Mutations in a nanobody designed against an archaeal TFIIS-type domain-containing protein

The target is a TFIIS-type domain-containing protein from Archaea, possibly a single domain of it.

Target sequence: MGRRKRRVVRVVKKRLPKVLLCPKCGVISVRVVTSKSEEANKVKFKVVCGSCGLNKEYIYERKLEYIDVYNRFVDEITKGVTV

Starting nanobody, numbered sequentially like the target rather than by an antibody scheme: QVKLQESGGGLVQPGGSLRLSCASSVPISNFDADGWYRQAPGKQRELVAGILNGGTIIYADSVKGRFTISRDDAKNTVFLQMNSLTTEDTAVYYCNALFLYDDEMYNYWGQGTQVTVSS

Here is the predicted structure of the unmutated complex.
């Protein structure tokens, strides 16, 4: 699905959700929390479901946004890598 | 203390409609997310419809085009309009509000309202 438009007058960027759907328990209760990594230019991401306790940690580049981390988390869970 | 109260459930024939309400003891503008969930006998609770911060709305595939979630801030209430009901929609329906405080997440659930679709 494409984005709305190009060449439009400045449109306020839509804020991404701070809380997301859990792919395991189905409750809107997932957050991505960041913290410092010992490696330069890296960030530790912790993905946690506040409802069922599912969590994962990742170390990625500082430029990676939390929504990208969430999408990778969802892909991992739904592809059955650790069913 | 956040309290949520569902109403509007009942018995309805297939093809009928119901409108569920979730009244909140605190302003719904304070919710970081909210939604409707349902649980049928012997099944796990599942998301029906949700409103995330920023206004993003999500629906379960099974209800898309038939159900509509909405908010009315003035009435301090979240609604679920359910049209074209089938027996597969029979369940207890719960509303949920999510709050984010610092690093904590708090979910508040209503007590549930029964929806029964039967001839």
């Amino acid at each position: 699905m494409g984005r709305r438009k190009r060449r439009v007058v400045r449109v306020v960027k839509k804020r991404l959700p701070k809380v997301l759907l859990c792919p395991k328990c189905g409750v809107i209760s997932v957050r991505v929390v960041t913290s410092k990594s010992e490696e330069a230019n890296k960030v530790k991401f912790k993905v946690v479901c506040g409802s069922c306790g599912l969590n994962k940690e990742y170390i990625y580049e500082r430029k990676l946004e939390y929504i990208d981390v969430y999408n990778r988390f969802v892909d991992e869970i739904t592809k059955g890598v650790t069913v | 203390q956040v309290k949520l109260q569902e109403s509007g459930g009942g018995l309805v024939q297939p093809g009928g409609s119901l409108r569920l309400s979730c009244a909140s003891s605190v302003p719904i503008s304070n919710f970081d997310a909210d939604g409707w969930y349902r649980q049928a006998p012997g099944k796990q609770r599942e998301l029906v419809a949700g409103i995330l911060n920023g206004g993003t709305i999500i629906y379960a595939d099974s209800v898309k085009g038939r159900f509509t979630i909405s908010r009315d801030d003035a009435k301090n209430t979240v609604f679920l309009q359910m049209n074209s009901l089938t027996t597969e929609d029979t369940a207890v329906y719960y509303c949920n509000a999510l709050f984010l405080y610092d690093d904590e997440m708090y979910n508040y659930w209503g007590q549930g309202t029964q929806v029964t679709v039967s001839s």

All structures and outcomes described here come from computational prediction, and no affinity has been measured.

It seems from the predictions that the N53E/D102N/M105L variant binds the target less strongly than the starting design, which serves as the template. In the template, CDR2 residue Asn53 rests against target Pro17 and Lys18 and hydrogen-bonds to the Lys18 backbone. In CDR3, the Asp102 backbone bonds to target Arg31, and Met105 lies against target Arg31 and Gly50. The variant cannot be placed reliably on the target, so the cause is unclear, although the longer glutamate may fit poorly in place of Asn53.

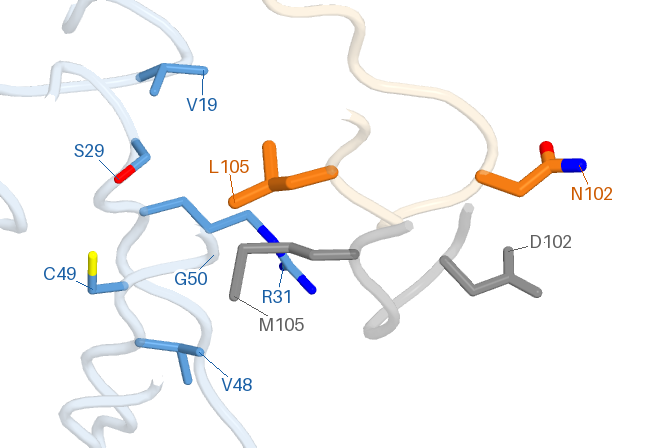
M105L and D102N near target Val19, Ser29 and Arg31, with old side chains in gray, new ones in orange and target residues in blue. Each close-up shows one of several predicted models, with close polar atoms joined by dashes; only those that persist from model to model count as bonds in the text.

In terms of predicted binding, D32F/L52G/N53D makes the binder far inferior to the template, and no dependable complex emerges. Leu52 in CDR2 packs against Pro17 and Ile28, nonpolar residues in the target's loops, and glycine leaves no side chain to cover them. The variant also puts a bulky ring at CDR1 position 32, which only grazed target Val19, and removes the amide of Asn53. Any of these could contribute.

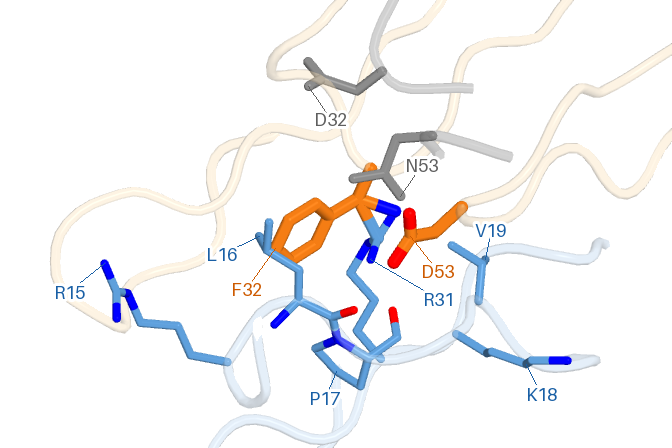
N53D and D32F beside target Arg15, Pro17, Lys18 and Val19.

With L52Y/L98D/N107Y in place, the binder is predicted to underperform the template by a wide margin. Its binding mode is unresolved. Aspartate replaces CDR3 residue Leu98, which covered target Val19, and burying a charge against valine would probably be costly. Tyrosine also adds bulk both at position 52 and at position 107, where asparagine only brushed the target.

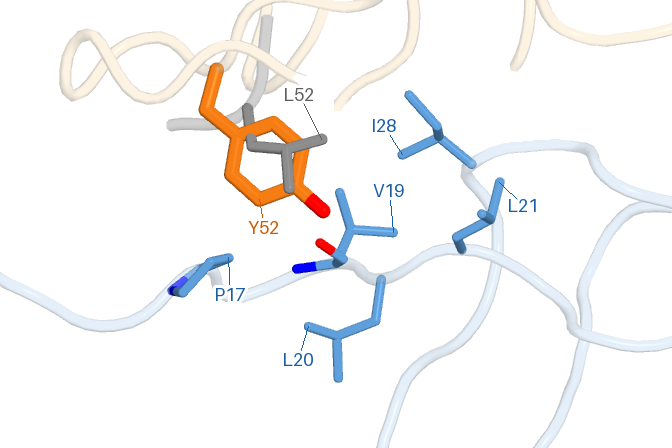
L52Y, overlaid on the template's pose, near target Pro17, Val19 and Ile28.

The L52T/L100E/M105D variant seems, by computation, to bind much less strongly than the template and has no reliable pose. CDR3 residues Leu100 and Met105 both lay against Arg31, on a target strand. Acids might appear to suit an arginine, but its long stem also offers a surface for nonpolar packing. That packing is presumably weakened, while the shorter threonine would cover less of target Pro17 and Ile28.

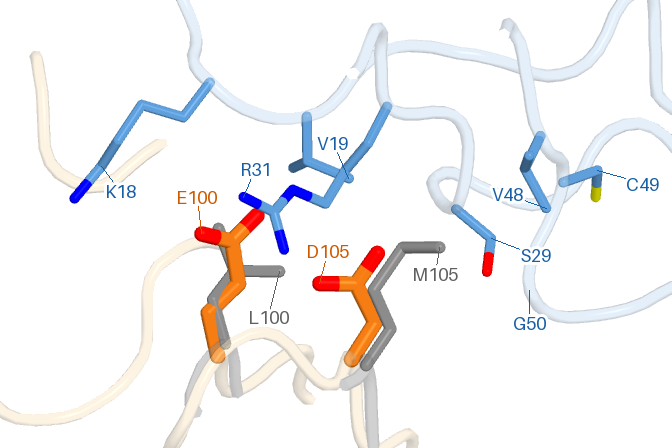
M105D and L100E, overlaid on the template's pose, around target Val19, Ser29 and Arg31.

As far as modelled binding goes, G55D/N107F makes the binder superior to the template. Asn107 in CDR3 only skimmed target Val27, Ile28 and Ser29, whereas Phe107 settles against target Ser29, Gly50 and Ser51. Such small residues leave room for a flat ring to lie close to the backbone. Asp55 in CDR2 makes a glancing contact with target Arg15, where glycine had no lasting contact. Binder Asn53 also gains a hydrogen bond to the target Leu16 backbone, and binder Met105 reaches target Ser29. The ring is the likelier contributor, though it is not tested alone. This variant becomes the template.

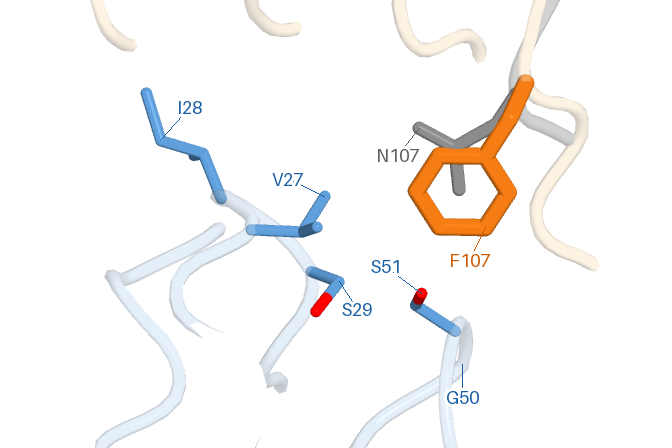
N107F beside target Ser29, Gly50 and Ser51.

With G50I/N53Y in place, the binder is expected to fall far short of the template. No trustworthy complex is obtained. The binder's Gly50, in CDR2, sits just within reach of target Ile28, so a branched side chain may crowd the interface. Tyrosine is also unlikely to reproduce the hydrogen bonds from binder Asn53 to the backbone of target Leu16 and Lys18.

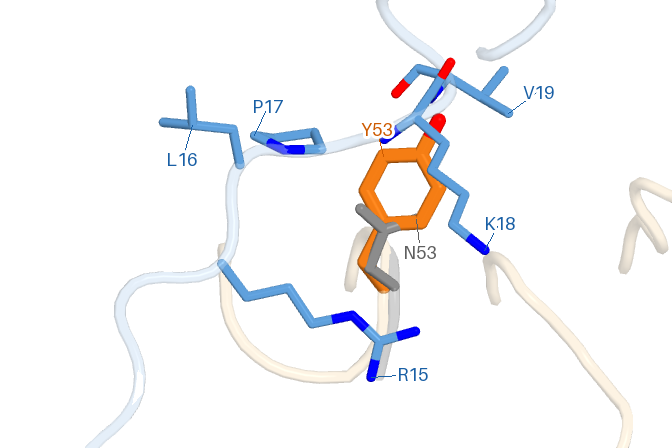
N53Y, overlaid on the template's pose, beside target Leu16, Pro17 and Lys18.

It appears that the T56I/L100G variant binds less strongly than the template in the model. Glycine gives up the packing of Leu100 against target Val19 and Arg31, a plausible cause of the decline. In CDR2, Thr56 grazed target Arg15, and isoleucine finds no lasting partner. Binder Ala33 gains contact with target Ile28, but binder Asn53 no longer packs against target Lys18.

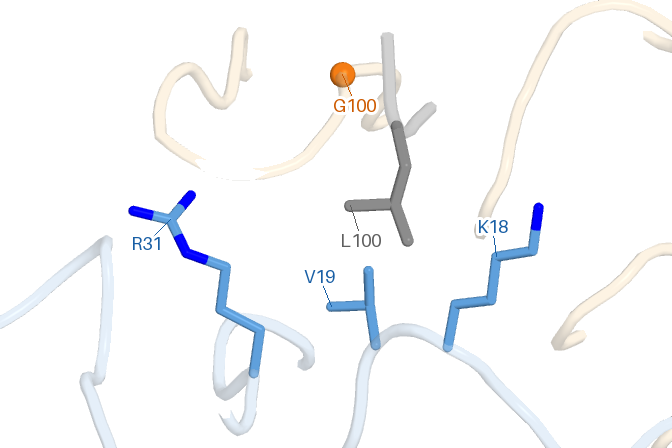
L100G near target Lys18, Val19 and Arg31.

For binding the target, N53D/L98V/D103Q is predicted to make the binder superior to the template. Asp53 stays against target Pro17 but trades the backbone hydrogen bonds and Lys18 packing of asparagine for a salt bridge with target Arg15. Binder Asp32 now pairs with target Lys18, so acidic side chains plausibly complement this basic stretch. Val98 retains the contact with target Val19, and Gln103 in CDR3, like the aspartate before it, only brushes target Arg31. Binder Met105 shifts from target Gly50 toward Val19. All three mutations pass into the template, and the earlier setback with N53D may therefore reflect its companion mutations.

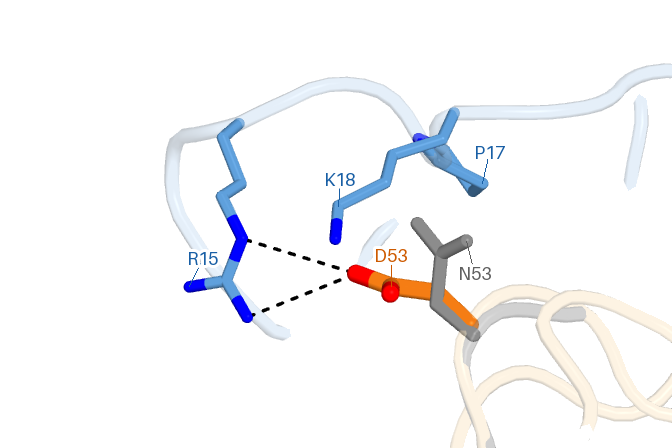
N53D with target Arg15, Pro17 and Lys18, the previous binder overlaid on the new pose.

With D53Q/L100E/Q103W in place, the binder underperforms the template in the predictions. Gln53 recovers packing and a backbone hydrogen bond at target Lys18 but loses the salt bridge to Arg15. Glu100 forms a salt bridge with target Arg31, replacing the leucine's packing against Lys18, Val19 and Arg31, and the Trp103 backbone also bonds to that arginine. The new polar contacts apparently fail to repay what is lost, perhaps because exposed salt bridges compete with water.

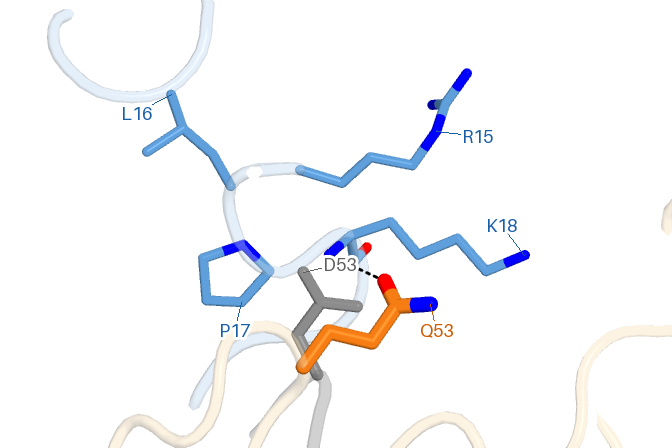
D53Q beside target Arg15, Pro17 and Lys18, the previous binder overlaid on the new pose.

The A33M/T56I variant seems to have lower predicted affinity than the template. Met33 in CDR1 packs against target Ile28, which alanine only grazed, and Ile56 makes a new contact with target Pro17. The backbone of binder Asp102 bonds to target Arg31, while binder Met105 loses target Val19. These mostly added contacts do not readily explain the decline.

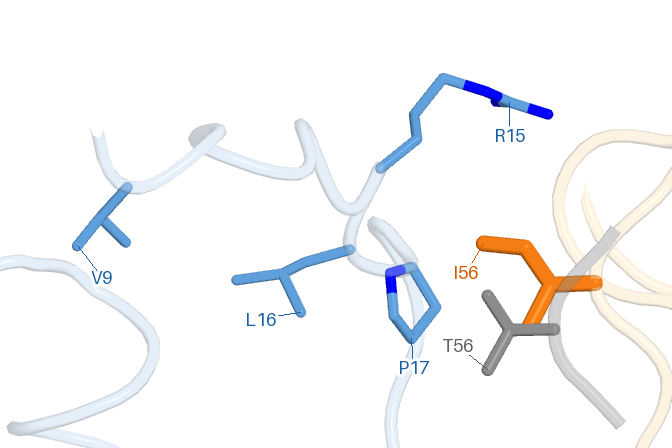
T56I near target Val9, Arg15 and Pro17.

In terms of computed binding, A33E/L52M/F107L leaves the binder far inferior to the template, without a credible pose. Glu33 would bring a charge close to nonpolar target Val19 and Ile28. Met52 and Leu107 remain hydrophobic, but a flexible chain may not match the fit of leucine against target Pro17 and Ile28, and leucine lacks the flat face of Phe107.

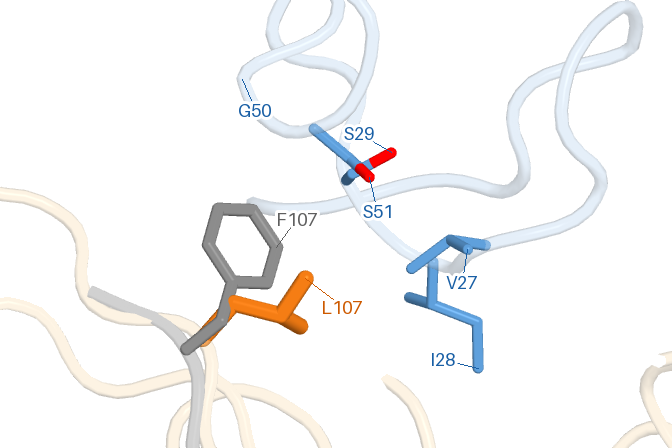
F107L, overlaid on the template's pose, beside target Ser29, Gly50 and Ser51.

With L52F/I58V/L100K in place, the binder is predicted to trail the template badly, and its position on the target is uncertain. Phenylalanine may be too large for the space Leu52 fills. Valine shortens CDR2 residue Ile58, which in this template lies against target Val9, and Lys100 would bring a positive charge between target Lys18 and Arg31.

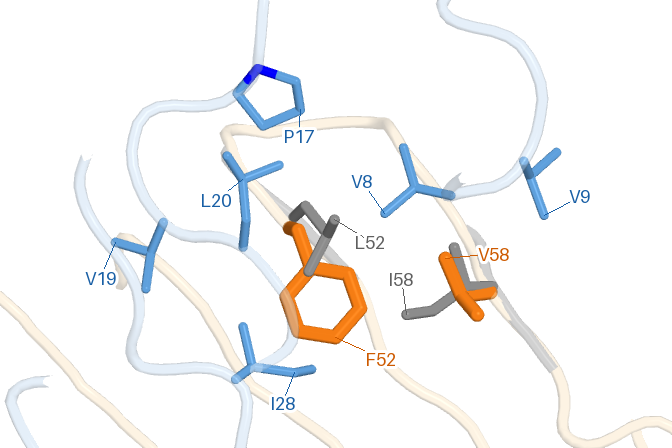
L52F and I58V, overlaid on the template's pose, near target Val9, Pro17 and Ile28.

It seems that the T56I/I57F/I58L variant has about the same modelled affinity as the template. Ile56 gains packing against target Lys13 and Pro17, Leu58 loses the contact with target Val9, and position 57 stays clear of the target with either residue. Binder Asp53 also packs against target Arg15. Gains and losses may cancel, or this end of CDR2 may matter little. The template is unchanged.

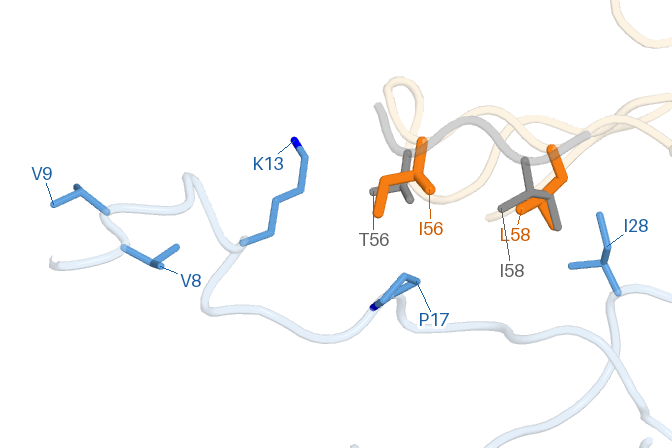
T56I and I58L near target Val9, Lys13 and Pro17.

Judged by predicted binding, G50D/D55S/F107L makes the binder much inferior to the template. No convincing complex forms in the model. Aspartate at binder position 50 would add bulk and charge next to target Ile28, and the ring that covered target Ser29, Gly50 and Ser51 is again removed. Asp55 has no lasting contact in this template, so its replacement is a less obvious cause.

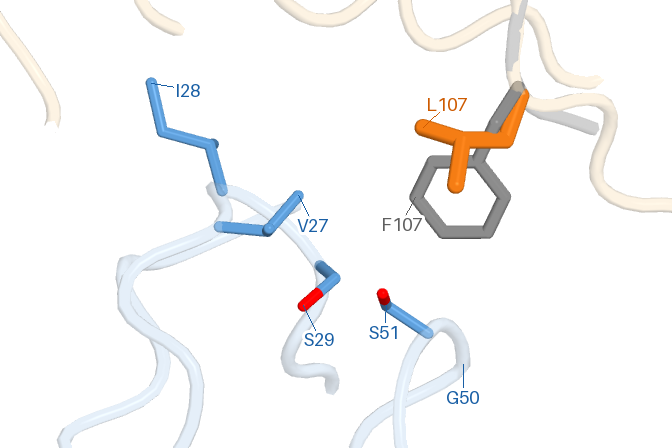
F107L, overlaid on the template's pose, near target Val27, Ser29, Gly50 and Ser51.

With A33V/L100P/F107Y in place, the binder is expected to underperform the template severely, again without a well-defined pose. Proline may distort CDR3 as well as forfeiting the leucine's reach to target Lys18, Val19 and Arg31. Val33 adds bulk near target Val19 and Ile28. Tyr107 keeps the ring, and the effect of its added hydroxyl cannot be separated from the other mutations.

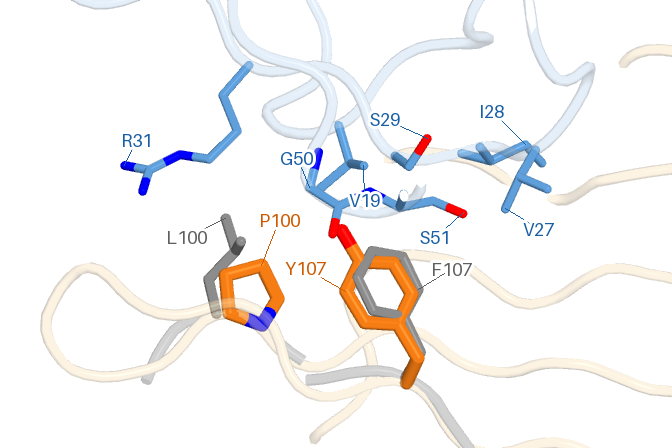
F107Y and L100P, overlaid on the template's pose, near target Val19, Ser29, Arg31 and Gly50.

According to the predictions, the F99R/E104R/M105L variant seems to bind more strongly than the template. CDR3 positions 99 and 104 have no persistent target contact before or after mutation. Leu105 covers target Val19, Ser29 and Arg31 just as methionine did, and binder Leu100 loses Val19. The contacts do not account for the gain, which might arise from a change in CDR3 conformation. This variant becomes the template, and it shows that M105L is tolerated in this setting.

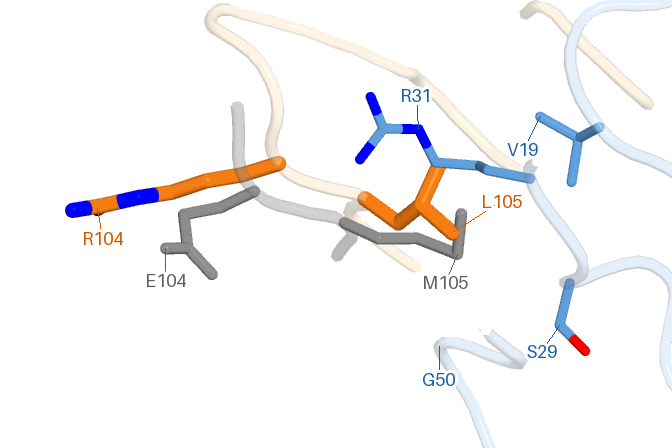
M105L and E104R near target Val19, Ser29 and Arg31.

In terms of binding the target, L52G/D53K is predicted to make the binder far inferior to the template, with no reliable placement. Both original residues lay against target Pro17, and Leu52 also covered target Ile28. Glycine removes that nonpolar surface, while lysine would probably be repelled by nearby target Arg15 and Lys18.

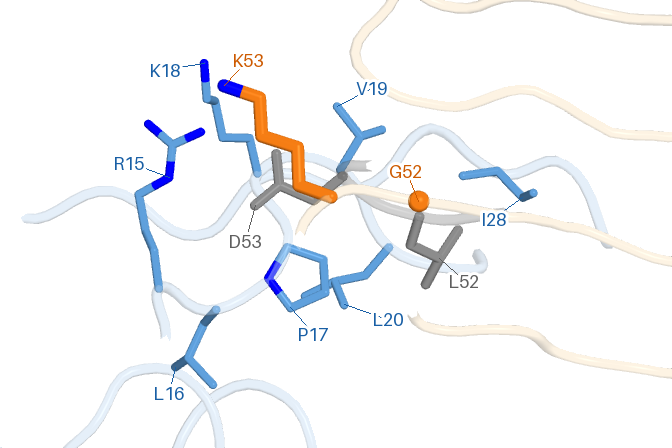
D53K and L52G, overlaid on the template's pose, near target Arg15, Pro17, Lys18 and Ile28.

The best design overall carries N53D/G55D/L98V/F99R/D103Q/E104R/M105L/N107F. It is predicted to bind far better than the starting design, although its modelled interface is only moderately confident.

Final sequence: QVKLQESGGGLVQPGGSLRLSCASSVPISNFDADGWYRQAPGKQRELVAGILDGDTIIYADSVKGRFTISRDDAKNTVFLQMNSLTTEDTAVYYCNAVRLYDQRLYFYWGQGTQVTVSS

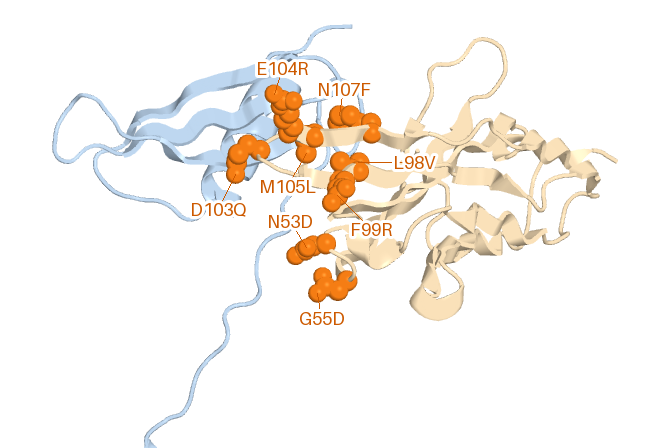
The final complex, with the target in pale blue, the binder in pale orange and side chains that differ from the start as orange spheres.

The predictions favor a binder that covers the target's nonpolar loop residues with closely fitting hydrophobic side chains. In the final model, framework Tyr37 packs against target Val27 and hydrogen-bonds to the Ile28 backbone, and framework Leu47 covers target Leu21 and Ile28, though neither binder position is varied. Leu52 spans target Pro17 and Ile28, and every variant replacing it fares far worse, always alongside other mutations. In CDR3, the models favor valine or leucine at 98 against target Val19, leucine at 100 against target Lys18 and Arg31, leucine or methionine at 105, and phenylalanine at 107 over target Ser29 and Gly50.

Around this core, the predictions favor short acidic or amide side chains toward the target's basic stretch. Binder Asp32 pairs with target Lys18, and binder Asp53 rests on target Pro17, although its salt bridge to Arg15 does not persist in the final model. Binder Gln103 hydrogen-bonds to target Arg31. Since every variant combines mutations, the cautions are inferences, but the predictions argue against enlarging binder Gly50 or Ala33, placing a long or positive side chain at 53, losing the ring at 107, and exchanging the hydrophobic residues at 98, 100 and 105 for charged ones, even where a salt bridge is available.